Side-chain changes in a minibinder against a Sporocytophaga DUF1508 protein

The binder covers a surface of strands and adjoining loops on a DUF1508 domain-containing protein from Sporocytophaga, where basic and polar side chains mix with glycines and a few hydrophobic groups. All structures and binding effects described here are computed, not measured.

Target sequence: MEFIPKFQITFNNQFNYRLKSTTGKVILSGQGYISQEACRKGIEQVKASAPYDSRYERKNSLNNNQYYFILRSANGDSLGRSEMYYSHEAREEAIDEVSRTAPFSMVEQYADFIF

Starting design, an 88-residue helical minibinder: MSEEEREERERRLEAAEAIFKERMVERLRENGFEESEIPKAWIILRSIFRDAYEVFGDSILSPEGVEEYANDLSDMKGFFERLREAVR

The predicted pose of the binder on its target:
Amino acid sequence: MEFIPKFQITFNNQFNYRLKSTTGKVILSGQGYISQEACRKGIEQVKASAPYDSRYERKNSLNNNQYYFILRSANGDSLGRSEMYYSHEAREEAIDEVSRTAPFSMVEQYADFIF
Amino acid sequence: MSEEEREERERRLEAAEAIFKERMVERLRENGFEESEIPKAWIILRSIFRDAYEVFGDSILSPEGVEEYANDLSDMKGFFERLREAVR
């Protein structure tokens, strides 16, 4: 199945976002927002930072042979955390995908109200 | 999934959650939460951890992985300020 890259907002006592790739995999997420409005503002910060390679902090996980990244704002604030990758190359491919797709990704409605 | 696999996964998840709780309660105290506020803050933090497991899977079940996740979560912009607002 082919997916369109999108942000999904979820709620379980706090609002969270998940950026889904063209394969439907969650490639970046952020947590701990107290309102949907705050979560949407967080997504806008992700979009603003995503095009800039310098805003991706590459990290080696404490889990052996696992790699991930943190997307940061211009001020250095953590905006989102990636899943784990098992090579530097896979991580860089994911960074490229976030960089190109996040700025143009639609935000899926959190709660569909059918009237 | 076999019954044994399901039971093992639950044990690992419960163990990781216990580590997460310990680490985050320490952080709550360091960030000025009153003892009376900690139970409500934990309800929210537990929900965050369980949602994170759906996204990050087994990578946050090892002692090293859960500690790493707790650190990364604590580094999110305004995290403890927002959590404090939610419990007060």

1. D75N changes a helix 3 aspartate that forms a salt bridge with target R72. The variant ranks far lower than the start and cannot be placed reliably on the target. Asparagine keeps the size but drops the charge, so the starting interface probably relies on that ion pair.

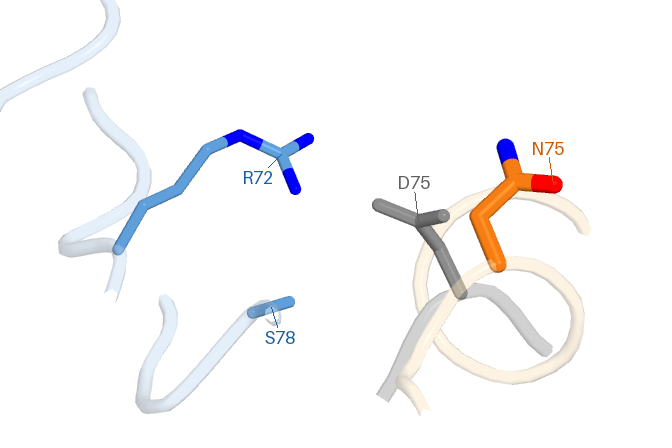
D75N near target R72 and S78, with the old side chain gray, the new one orange and target residues blue. Throughout, dashed lines are the polar contacts of just the one model drawn; only those that persist from model to model count as bonds in the text.

2. E68D shortens a helix 3 glutamate that hydrogen-bonds to target S61 and the L62 backbone, rests against Y68 and pairs with R81. Predicted binding is much weaker, with no dependable binding mode. Since the charge is unchanged, reach seems to matter.

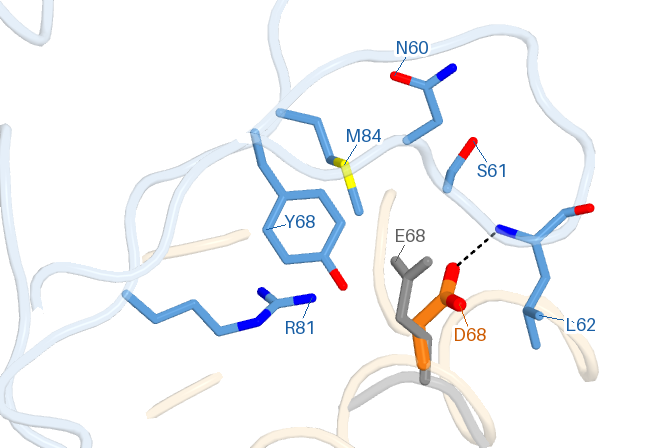
E68D beside target S61, L62, Y68 and R81.

3. I43S, E54W, E64W and E68S come together. Binder I43 grazes target N13, E54 pairs with target R18, E64 lies against target L62, and E68 makes the contacts just described. The set is predicted to be severely damaging, and the binder's position becomes uncertain. Losing salt bridges is a plausible cause, but no single change can be blamed.

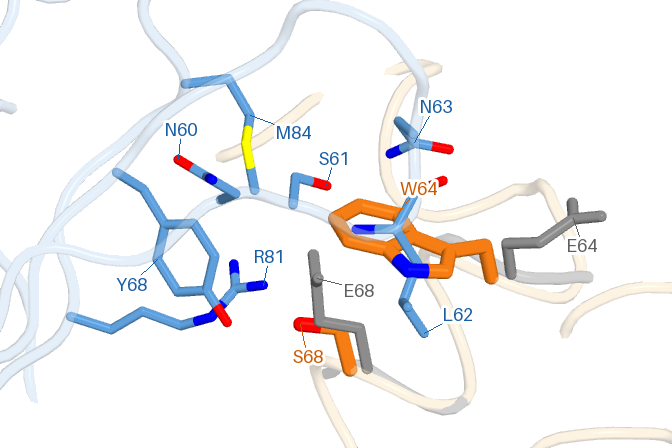
E68S and E64W near target S61, L62, Y68 and R81.

4. D75S puts a small hydroxyl side chain in place of the partner of target R72. It ranks far lower and yields no trustworthy complex. As with asparagine, a neutral polar group apparently cannot replace the acid in this background.

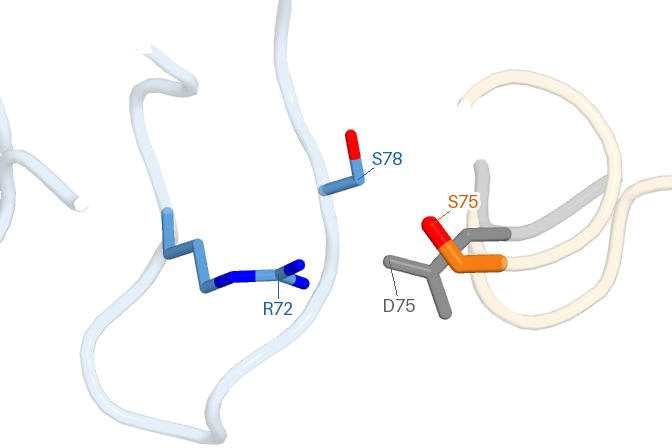
D75S beside target R72 and S78.

5. I48Y, L73Y, F79R and L83H replace four hydrophobic residues. I48 sits against target Q14 and Q31, L73 and F79 skim target Q31 and G32 respectively, and L83 has no lasting contact. Predicted binding is far weaker. The new Y48 and R79 both touch target Q31, and R79 hydrogen-bonds to the G32 backbone. Those contacts do not explain the drop; the binder's own core may be disturbed.

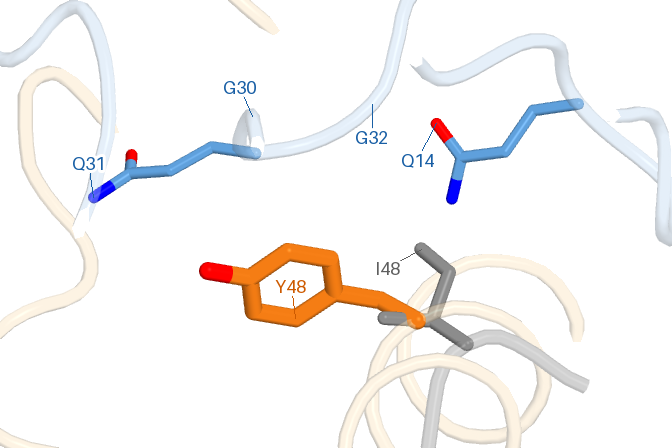
I48Y near target Q14, Q31 and G32.

6. F56Y adds a hydroxyl to a helix 2 ring lying against target R81, S82 and E83. It is predicted to boost binding and becomes the running best. Tyrosine keeps that packing, reaches target M84 and hydrogen-bonds to the backbone of R81 and S82. The hydroxyl likely helps by satisfying polar groups that phenylalanine only covers.

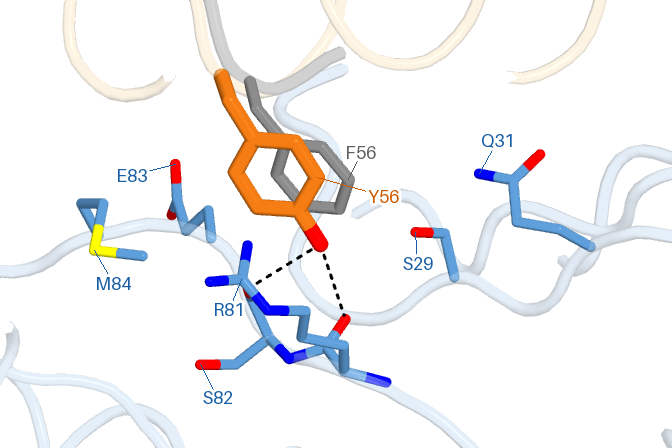
F56Y among target R81, S82, E83 and M84.

7. E54R, V55Q, E68K and E85D alter residues that contact target R18, V26, R81 and I34, respectively. Together they are predicted to destabilize the complex greatly, leaving no reliable arrangement. The two charge reversals probably repel the target arginines, though neither is tested alone.

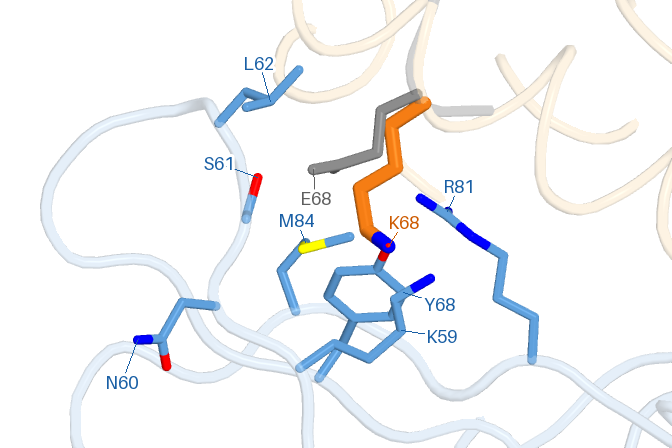
E68K near target K59, S61, Y68 and R81.

8. D51N, A52D, R82L and E85A span helices 2 and 4. D51 hydrogen-bonds to target N12 and N16, A52 has no persistent contact, R82 bonds to the target backbone at Q31 and G32, and E85 touches target I34. The variant ranks far lower, with uncertain placement. Disrupted hydrogen bonds or a possibly buried charge at binder position 52 could be responsible.

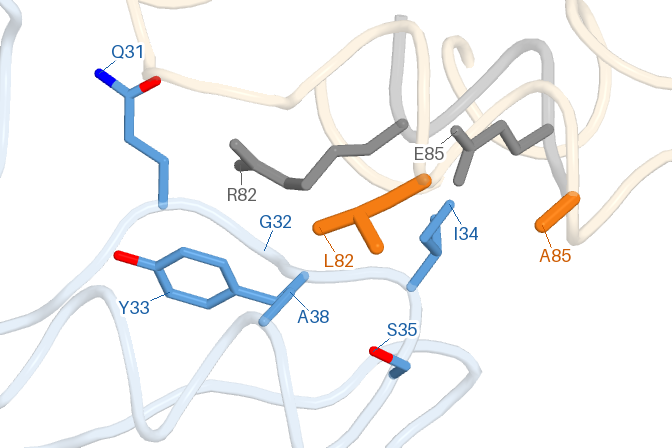
R82L and E85A near target Q31, G32, Y33 and I34.

9. D72F replaces a helix 3 aspartate that forms salt bridges with target K59 and R81 and a hydrogen bond with target Y68. Predicted binding is stronger, and F72 joins Y56 in the running best. The ring lies across target I70, S78, G80 and R81, while the residue's backbone bonds to S78. Glycine leaves room for a flat ring, and burying this patch probably outweighs the lost ion pairs.

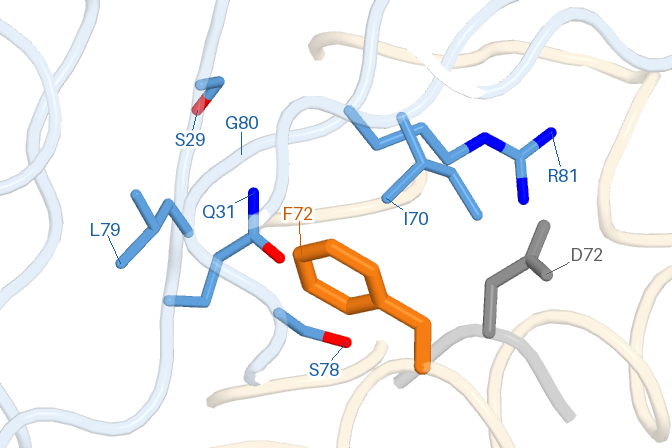
D72F beside target I70, S78, G80 and R81.

10. M76Q changes a loop methionine resting on target Y33 and S78. It ranks lower than the running best. The glutamine only brushes target Q31, D77 and S78, suggesting that packing is lost with no side-chain hydrogen bond in return.

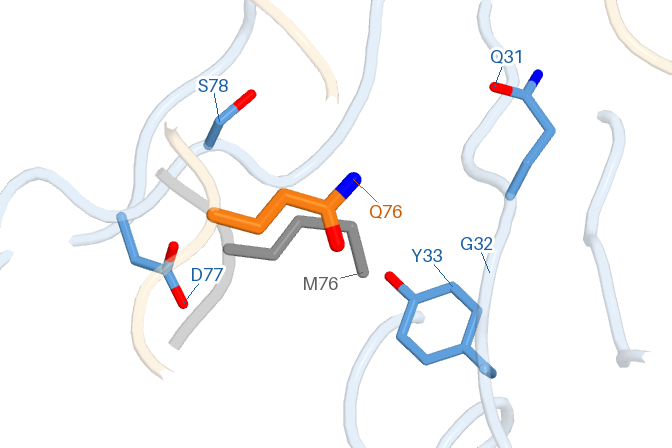
M76Q near target Q31, Y33, D77 and S78.

11. E64K reverses the charge of a helix 3 residue that now only grazes target N63. It is predicted to diminish binding sharply, and no clear binding mode emerges. So light a contact cannot explain this, but longer-range repulsion from the target's basic residues might.

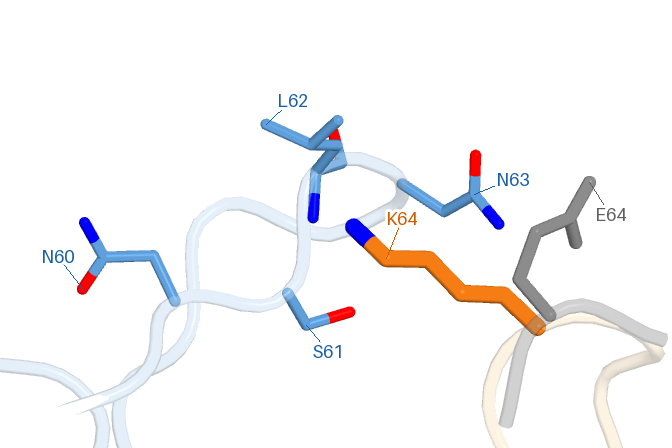
E64K near target S61, L62 and N63.

12. E64I puts a branched hydrophobic group at the same spot near target N63. Predicted binding is weaker, though less so than with lysine. Isoleucine settles against target L62, while binder F72 loses its backbone bond to target S78. Removing the charge costs less than reversing it, which fits an electrostatic role.

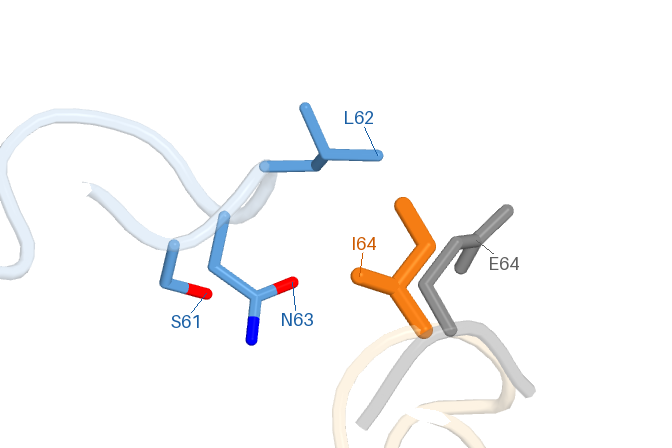
E64I beside target S61, L62 and N63.

13. R9K, D51G, F72D and D75E are combined. R9 has no steady contact, D51 bonds to target N12, Q14 and N16, F72 covers the patch around target G80, and D75 pairs with target R72. The set ranks far lower and cannot be positioned with confidence. Losing the ring and the D51 hydrogen bonds may both contribute.

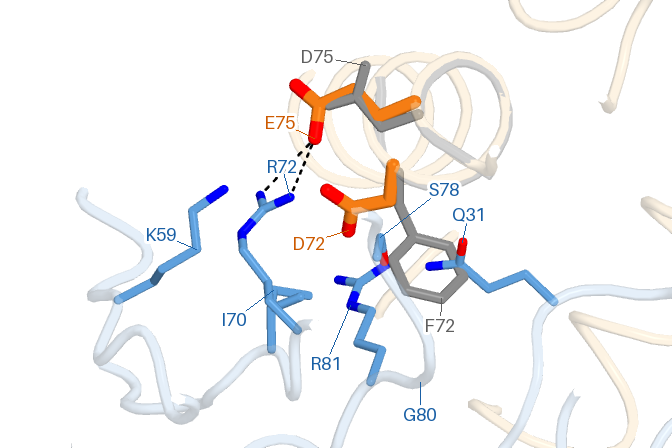
F72D and D75E near target I70, R72, S78 and R81.

14. Y56F removes the hydroxyl from a residue that now hydrogen-bonds to target Q31 and the backbone of S29 and R81. The reversion is predicted to be strongly damaging. The ring still meets target R81, S82 and E83, but those bonds vanish, supporting the idea that the hydroxyl anchors it.

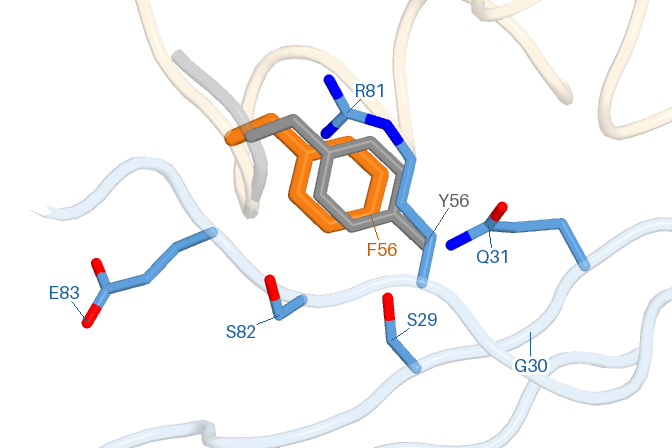
Y56F among target S29, Q31, R81 and S82.

15. E10R, D75G, M76Q and R82N come as a set. E10 has no regular contact, D75 pairs with target R72 and shares a backbone bond with S78, M76 rests on target Y33 and S78, and R82 now skims target I34. The variant ranks higher, and all four changes carry forward. G75 keeps the backbone bond, Q76 bonds to the target Q31 backbone and touches Y33, N82 meets target I34, and R10 stays out of contact. Credit cannot be divided. Glycine may let Q76 find a fit it missed in trial 10, and F72 may make the salt bridge to target R72 dispensable.

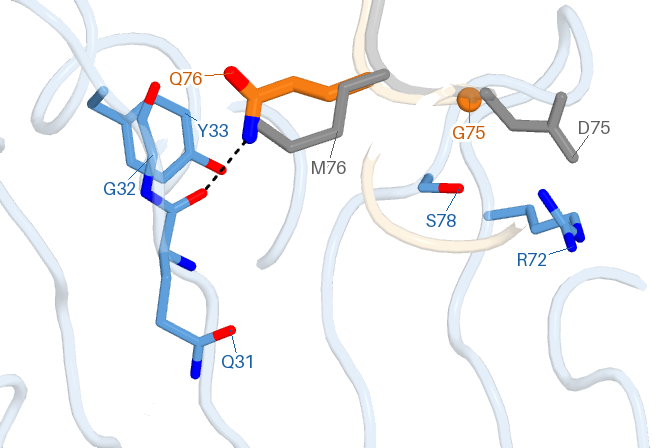
M76Q and D75G near target Q31, Y33, R72 and S78.

16. F72D, now alone, restores aspartate where the ring covers target I70, S78, G80 and R81. Predicted binding is far weaker, with no reliable complex. The design appears to depend on that packing.

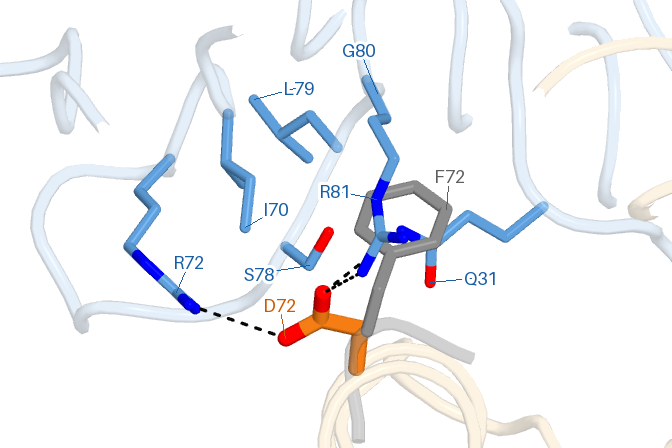
F72D beside target I70, S78, G80 and R81.

17. F72Q offers the same patch a neutral amide in place of the ring. It ranks far lower, and its placement is unresolved. With both an acid and an amide trailing phenylalanine, the broad nonpolar face is probably what counts.

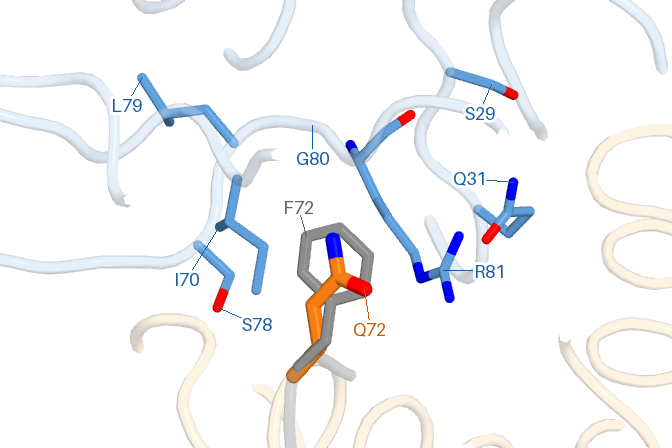
F72Q near target I70, S78, G80 and R81.

The best design overall comes from trial 15 and carries E10R, F56Y, D72F, D75G, M76Q and R82N. It ranks far higher than the start, and its interface is predicted with confidence.

Final sequence: MSEEEREERRRRLEAAEAIFKERMVERLRENGFEESEIPKAWIILRSIFRDAYEVYGDSILSPEGVEEYANFLSGQKGFFENLREAVR

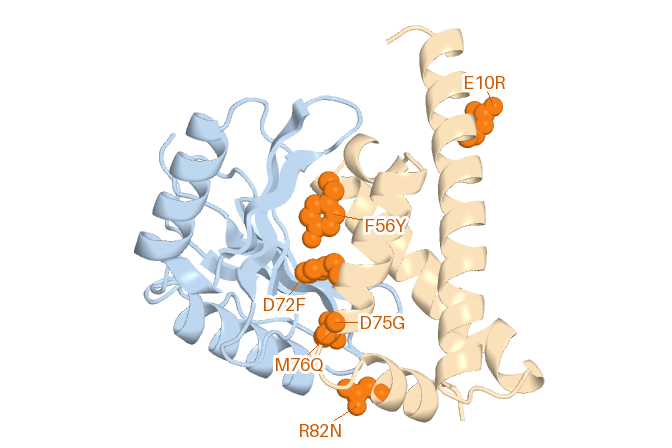
The final complex, with the target pale blue, the binder pale orange and side chains that differ from the start as orange spheres.

Against this target, the predictions favor two aromatic anchors on the binder, each supported by single changes in both directions. Position 56 prefers tyrosine, which packs and hydrogen-bonds around target S29, Q31 and R81. Position 72 prefers phenylalanine, lying over target I70 and G80.

Around them, the predictions favor acids: a full-length glutamate at binder position 68 to reach target R81, and another glutamate at 64. Binder D51, facing target N12 and N16, and E54, facing target R18, also look worth keeping, although they are changed only in groups. Binder G75 and Q76 are favored only as part of a combination, since D75N, D75S and M76Q each rank lower alone. The predictions argue against a polar side chain at 72, losing the hydroxyl at 56 and turning interface acids into bases, and more tentatively against replacing several of the binder's hydrophobic residues at once.